Exploring mutations in a nanobody against a bacterial cytidylyltransferase

The target is 2-C-methyl-D-erythritol 4-phosphate cytidylyltransferase, an enzyme of isoprenoid precursor synthesis, from an unclassified Paraburkholderia. The site spans a strand, the loops at either end of it and nearby helices. The binder is a nanobody (VHH) of 113 residues.

Target sequence: MTRRLFALIPCAGTGSRSGSALPKQYRTLAGRALLHYTLAAFDALSEFAQTLVVISPDDPHFDARRFSGLRFAVSRCGGASRQASVLTGLMQLVEFGATDADWVLVHDAAR

Starting nanobody: DVQLQASGGGSVQAGGSLRLSCVASQNIFDYGITGWYRQVPGSQRERVALISNGYTNPAGSVEGRFTISRDNAKNSIYLQMNNLKPEDSAVYYCRALDSNTYWGQGTQVTVSS

All structures here are computed, and all binding effects are predicted by scoring those models rather than measured. Residues are numbered sequentially along each chain, not by an antibody scheme. Mutations are always in the binder, and each is made on the best design so far.

The first design carries G32P in CDR1, where the glycine only grazes target V74. The predicted effect is neutral, so the starting design stays. The proline variant cannot be placed reliably, which leaves no contacts to interpret.

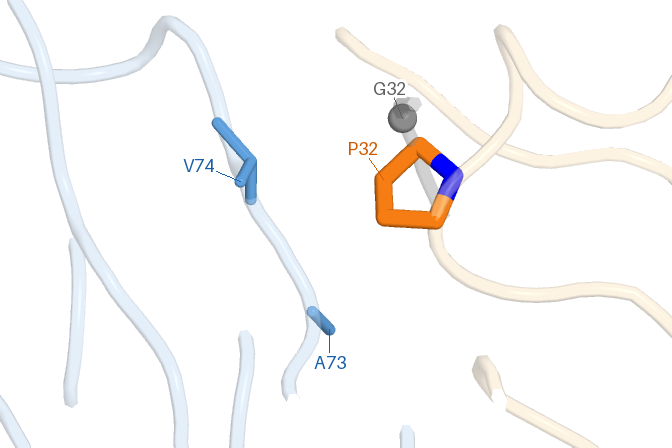
G32P is shown near target A73 and V74, with the old residue in gray, the new one in orange and the target's residues in blue. Here and below, any dashes link polar atoms that lie close in one sampled model; a bond that most other predictions lack is treated as absent in the text.

Y55R replaces a CDR2 tyrosine that rests against target R71. Affinity is expected to stay about the same, and the tyrosine is retained. The arginine lies against target A49 and Q50 and hydrogen bonds to Q50, but it also brings a positive charge close to target R71. The new bond and the repulsion may cancel.

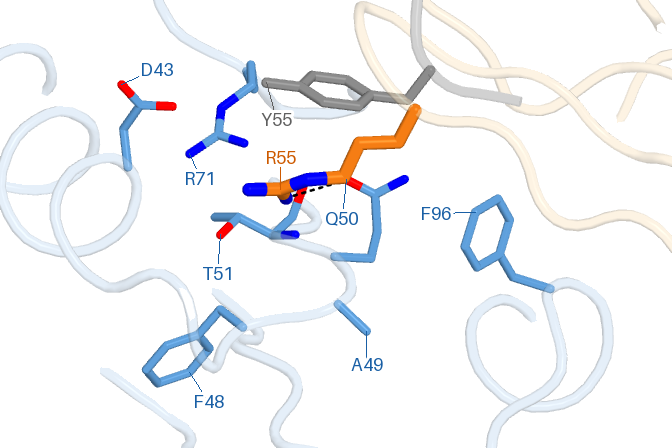
Y55R is shown with target residues including A49, Q50 and R71.

I33T changes a CDR1 isoleucine that contacts target Q92 and F96. The design is about level by the score and is not adopted. Threonine keeps only the F96 contact. Elsewhere, binder N53 now bonds to the backbone of target F72 through its own backbone, and binder Y55 gains a hydrogen bond to the backbone of target T51. These adjustments may offset the lost packing.

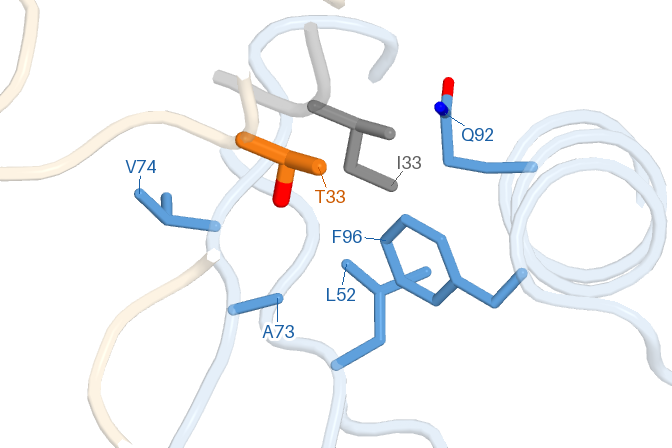
I33T appears beside target V74, Q92 and F96.

Y55K puts lysine in place of the tyrosine lying on target R71. No real change in binding is predicted, and the mutation is set aside. The model gives no dependable pose, so what the lysine touches is unknown.

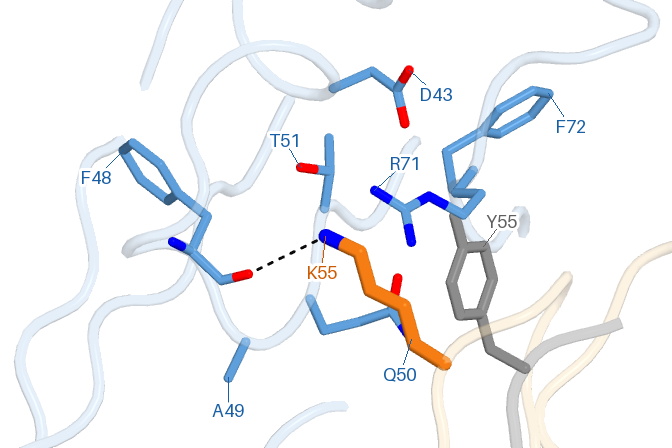
Y55K is drawn with target Q50, R71 and F72 among its neighbors.

In CDR3, L97K replaces a leucine that leans on target E95. The predicted effect is again neutral, and leucine stays. Lysine forms a salt bridge with E95 and binder S52 gains a hydrogen bond to the backbone of target V74, but binder Y37 loses its bond to E95. This glutamate already pairs with binder R95, so a further partner probably just trades one polar interaction for another.

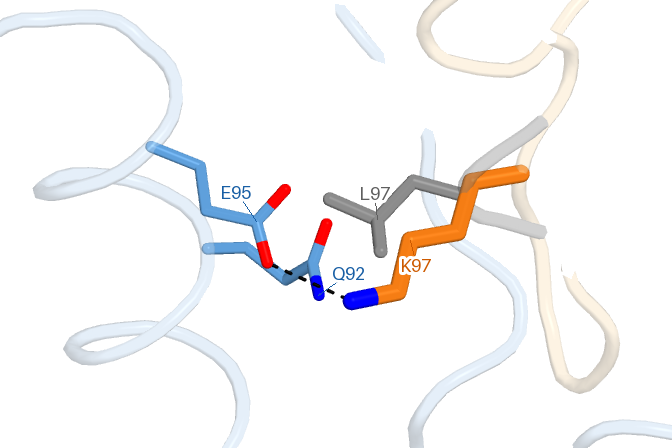
L97K is shown next to target Q92 and E95.

D98L removes a CDR3 aspartate that sits against target R76. The design is predicted to bind about as tightly as before and is not kept. Leucine only brushes target R76, C77 and Q92, while binder I33 gains contact with target S75 and binder S52 bonds to the backbone of target V74. Small gains may balance the looser contact with R76.

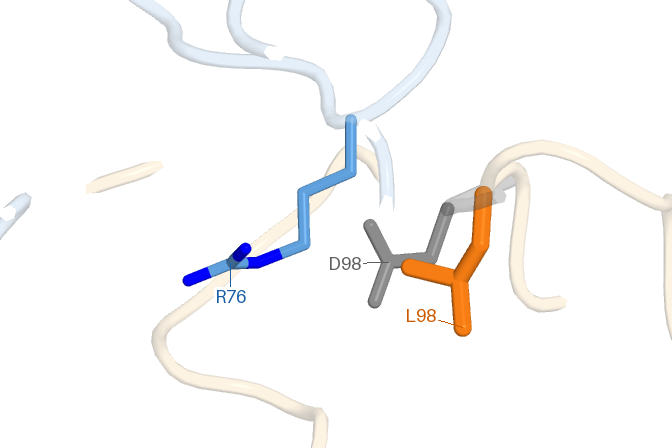
D98L is shown beside target R76.

S52Y changes a CDR2 serine in contact with target A73. This mutation is expected to reduce affinity and is dropped. No reliable pose emerges. A tyrosine ring may be too large for a position so near the target strand, though there are no contacts to confirm it.

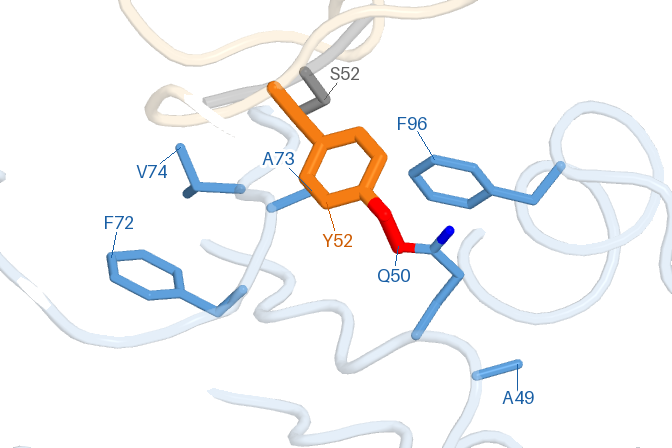
S52Y appears with target F72, A73, V74 and F96.

Y55A trims the tyrosine that touches target R71 to a methyl group. It is predicted to stabilize the complex, and this becomes the best design so far. Alanine nestles against target A73 and F96. Binder Y31 gives up target A64 but gains contact with target F62 and R76, including a backbone-to-backbone hydrogen bond with R76. Reaching the nonpolar patch around F96 probably seats the nanobody better, with effects that extend into CDR1.

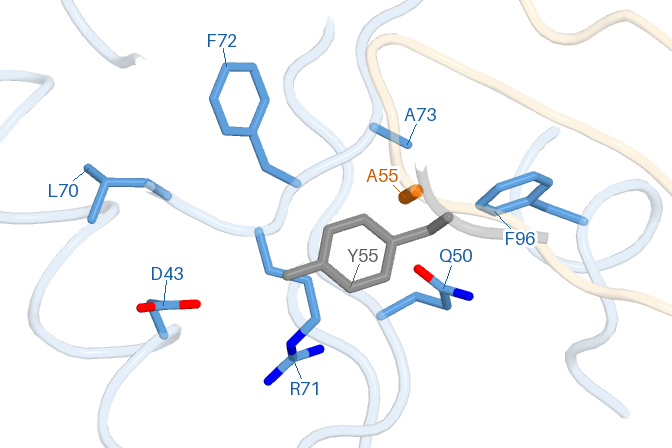
Y55A is shown with target R71, F72, A73 and F96.

With Y55A carried forward, L50Y replaces a CDR2 leucine that rests on target F96. The design is far inferior by the score, so leucine stays. The variant's placement is uncertain. One possibility is that the longer, rigid tyrosine cannot fit against F96 as leucine does.

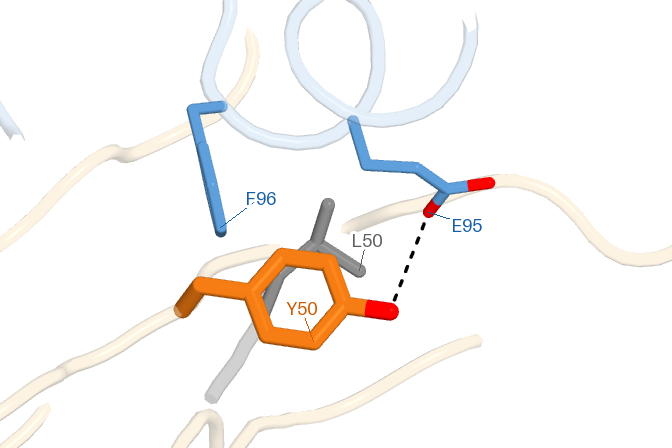
L50Y is drawn next to target E95 and F96.

N53L alters a CDR2 asparagine that lies against target F72 and hydrogen bonds to its backbone. Binding is predicted to be much weaker, and the mutation is discarded. The model does not settle on a pose. Leucine is similar in size but has no amide, so loss of the hydrogen bond is a plausible cause.

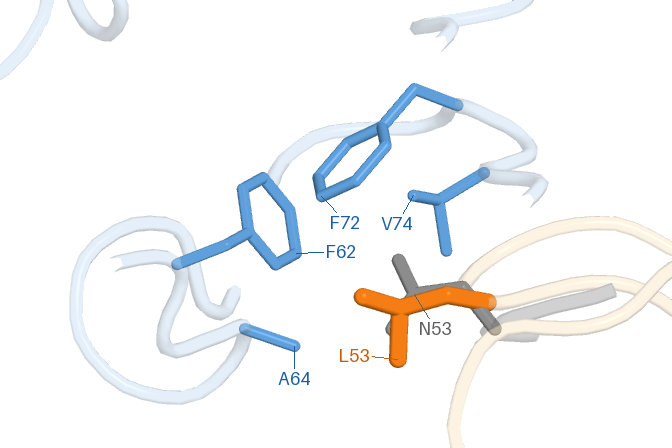
N53L, laid onto the earlier design's pose, is shown near target F62, A64, F72 and V74.

G54N adds a side chain to a CDR2 glycine that has no consistent contact with the target. The predicted effect is strongly positive, making G54N+Y55A the best design so far. The asparagine hydrogen bonds to the backbones of target L70 and F72 and lies along target R71, while binder Y31 regains target A64. The amide likely satisfies exposed backbone groups in this target loop, without placing a like charge beside its arginine.

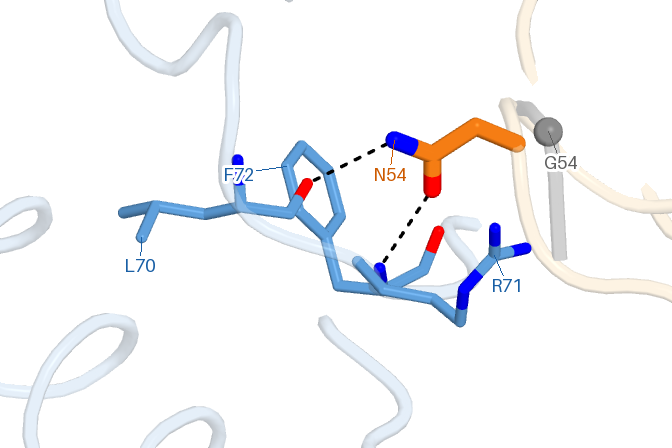
G54N is shown with target L70, R71 and F72.

D98S changes the aspartate that touches target R76 and now also bonds through its backbone to target Q92. It is predicted to destabilize the complex and is not kept. Serine retains the Q92 bond and adds one to the backbone of R76, and binder S99 gains contact with target P57. These contacts do not explain the result. Losing a negative charge near R76 might matter, but D98L removed it at no apparent cost in the starting design.

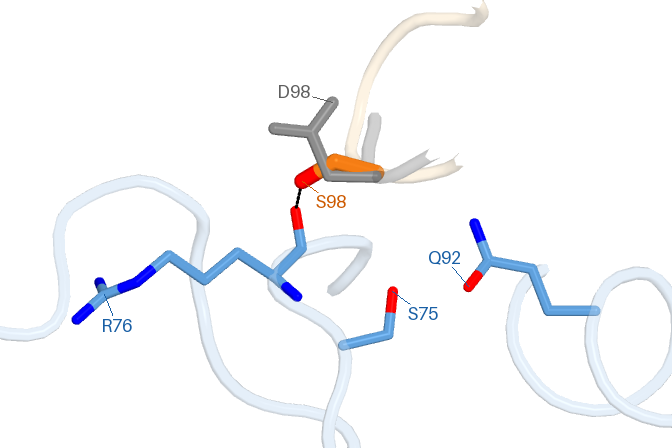
D98S appears beside target S75, R76 and Q92.

S52A removes the hydroxyl from a serine that now contacts target A73 and F96 and hydrogen bonds to the backbone of target V74. The mutation is expected to reduce affinity sharply, so serine remains. Alanine still touches F96 and its backbone bonds to target Q50, but the V74 bond is gone. Binder Y31 also loses its contact with target F62 and its bonds to the backbones of target A64 and R76. Together with S52Y, this suggests that the position needs both small size and a hydrogen bonding group.

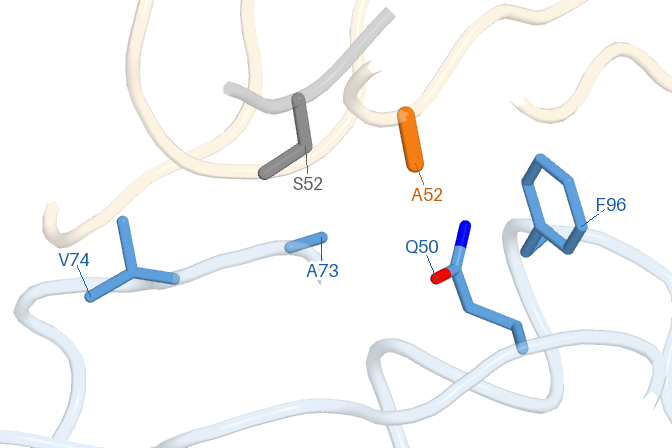
S52A is shown among target Q50, A73, V74 and F96.

A55G takes away the methyl group that sits on target A73 and F96. The predicted effect is strongly negative, and alanine is retained. Glycine makes no lasting contact, and the nanobody shifts on the target. Binder Y31 trades its side chain contacts with target F62, A64 and V74 for packing against target F72 and a backbone bond to V74, while binder I33 meets target Q50. The methyl probably anchors the pose, and glycine's flexibility may also loosen the loop.

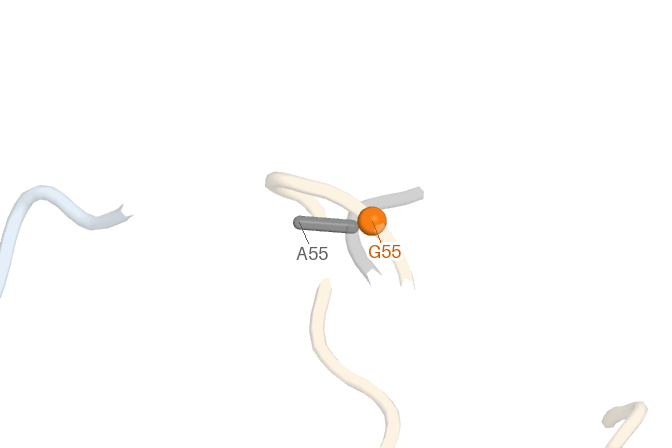
A55G is shown with the old binder laid onto the new pose, and no target residue is near enough to be drawn.

L97F replaces the CDR3 leucine, which at this stage touches both target Q92 and E95. The design is predicted to bind more weakly and is dropped. Phenylalanine contacts only Q92. Leucine and the tolerated lysine both engage E95, so the ring may be the wrong shape to lie along that glutamate.

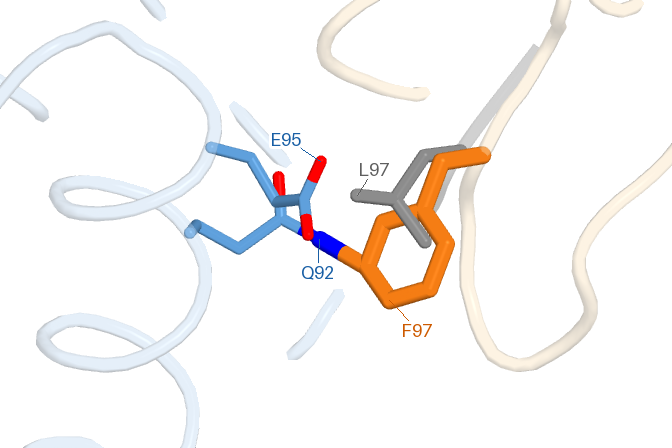
L97F is drawn beside target Q92 and E95.

N57L changes a CDR2 asparagine that hydrogen bonds to the backbone of target F96. It is expected to enhance affinity, and G54N+Y55A+N57L becomes the best design so far. Leucine gives up the bond and presses against F96 instead. Nonpolar contact seems to be worth more beside this aromatic residue. The same substitution fared badly at binder position 53, so the value of an amide depends on its surroundings.

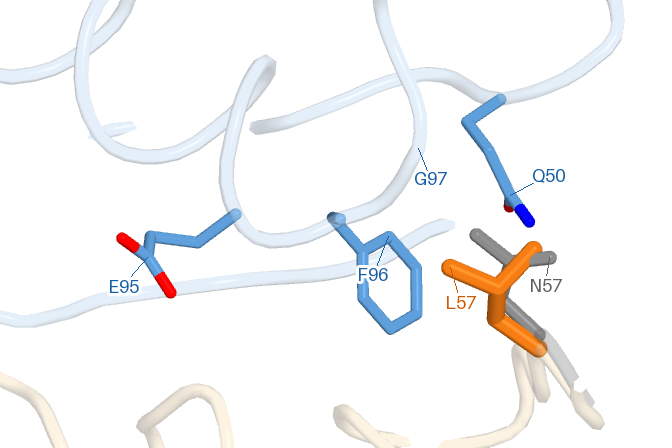
N57L is shown with target Q50, E95, F96 and G97.

N54G restores glycine in place of the asparagine that touches target R71 and bonds to the backbones of target L70 and F72. The result is inferior by the score, and asparagine stays. Glycine only skims R71 and F72, and binder Y31 loses its packing against target I55 and A64. The reversal supports the idea that the amide holds this loop and still contributes when binder L57 is present.

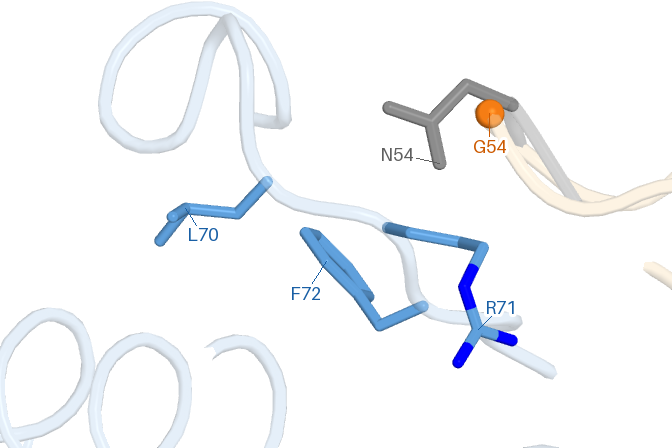
N54G appears next to target L70, R71 and F72.

A55Q lengthens the side chain that meets target A73 and F96. Predicted binding is essentially unchanged, so alanine is kept. Glutamine contacts target Q50, R71, F72 and F96, but binder N54 loses its contact with R71 and the backbone of binder T56 loses its bond to Q50. Small size alone therefore does not explain this position. Alanine and glutamine both reach F96, which may be what counts.

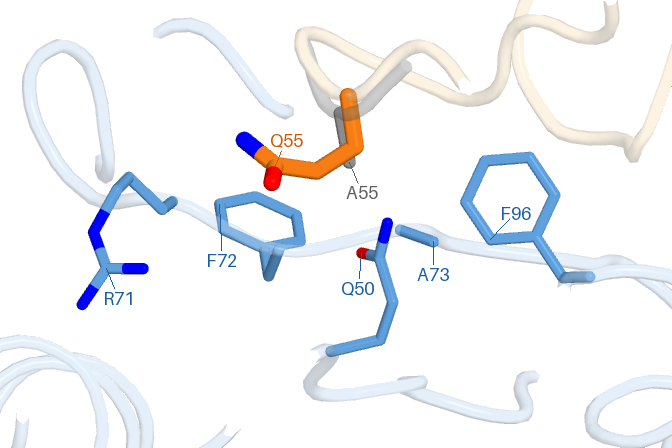
A55Q is shown among target Q50, R71, F72, A73 and F96.

The best design overall is G54N+Y55A+N57L, with all three mutations in CDR2. It is predicted to bind far more tightly than the starting nanobody, and its interface is modelled with confidence.

Final nanobody: DVQLQASGGGSVQAGGSLRLSCVASQNIFDYGITGWYRQVPGSQRERVALISNNATLPAGSVEGRFTISRDNAKNSIYLQMNNLKPEDSAVYYCRALDSNTYWGQGTQVTVSS

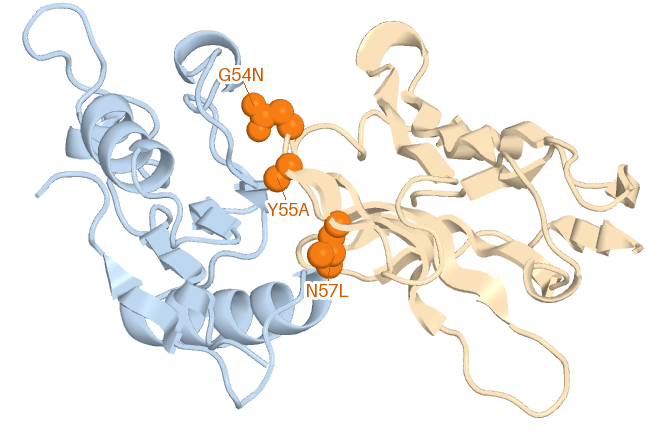
The whole final complex is shown with the target in pale blue, the binder in pale orange and the side chains of G54N+Y55A+N57L as orange spheres.

The predictions favor a binder that hydrogen bonds to the target backbone from L70 to R76. In CDR2 this calls for compact polar side chains: serine at 52 for target V74, asparagine at 53 for target F72, and asparagine at 54 for target L70 and F72. The backbones of binder Y31, G32 and S99 extend the pairing to target V74 and R76. Binder Y31 also lies against target I55, F62 and A64, although no mutation tests it directly.

They also favor nonpolar contact around target F96, supplied by binder I33, L50, A55 and L57. Threonine is tolerated at binder position 33, and glutamine at 55. Target E95 is met by binder Y37, R95 and L97, and neither replacement improves on binder D98 beside target R76.

The predictions disfavor aromatic rings at binder positions 50, 52 and 97, loss of the hydrogen bonding side chains at 52 to 54, glycine at 55 and serine at 98. Adding positive charge at binder position 55 or 97 brings no predicted gain.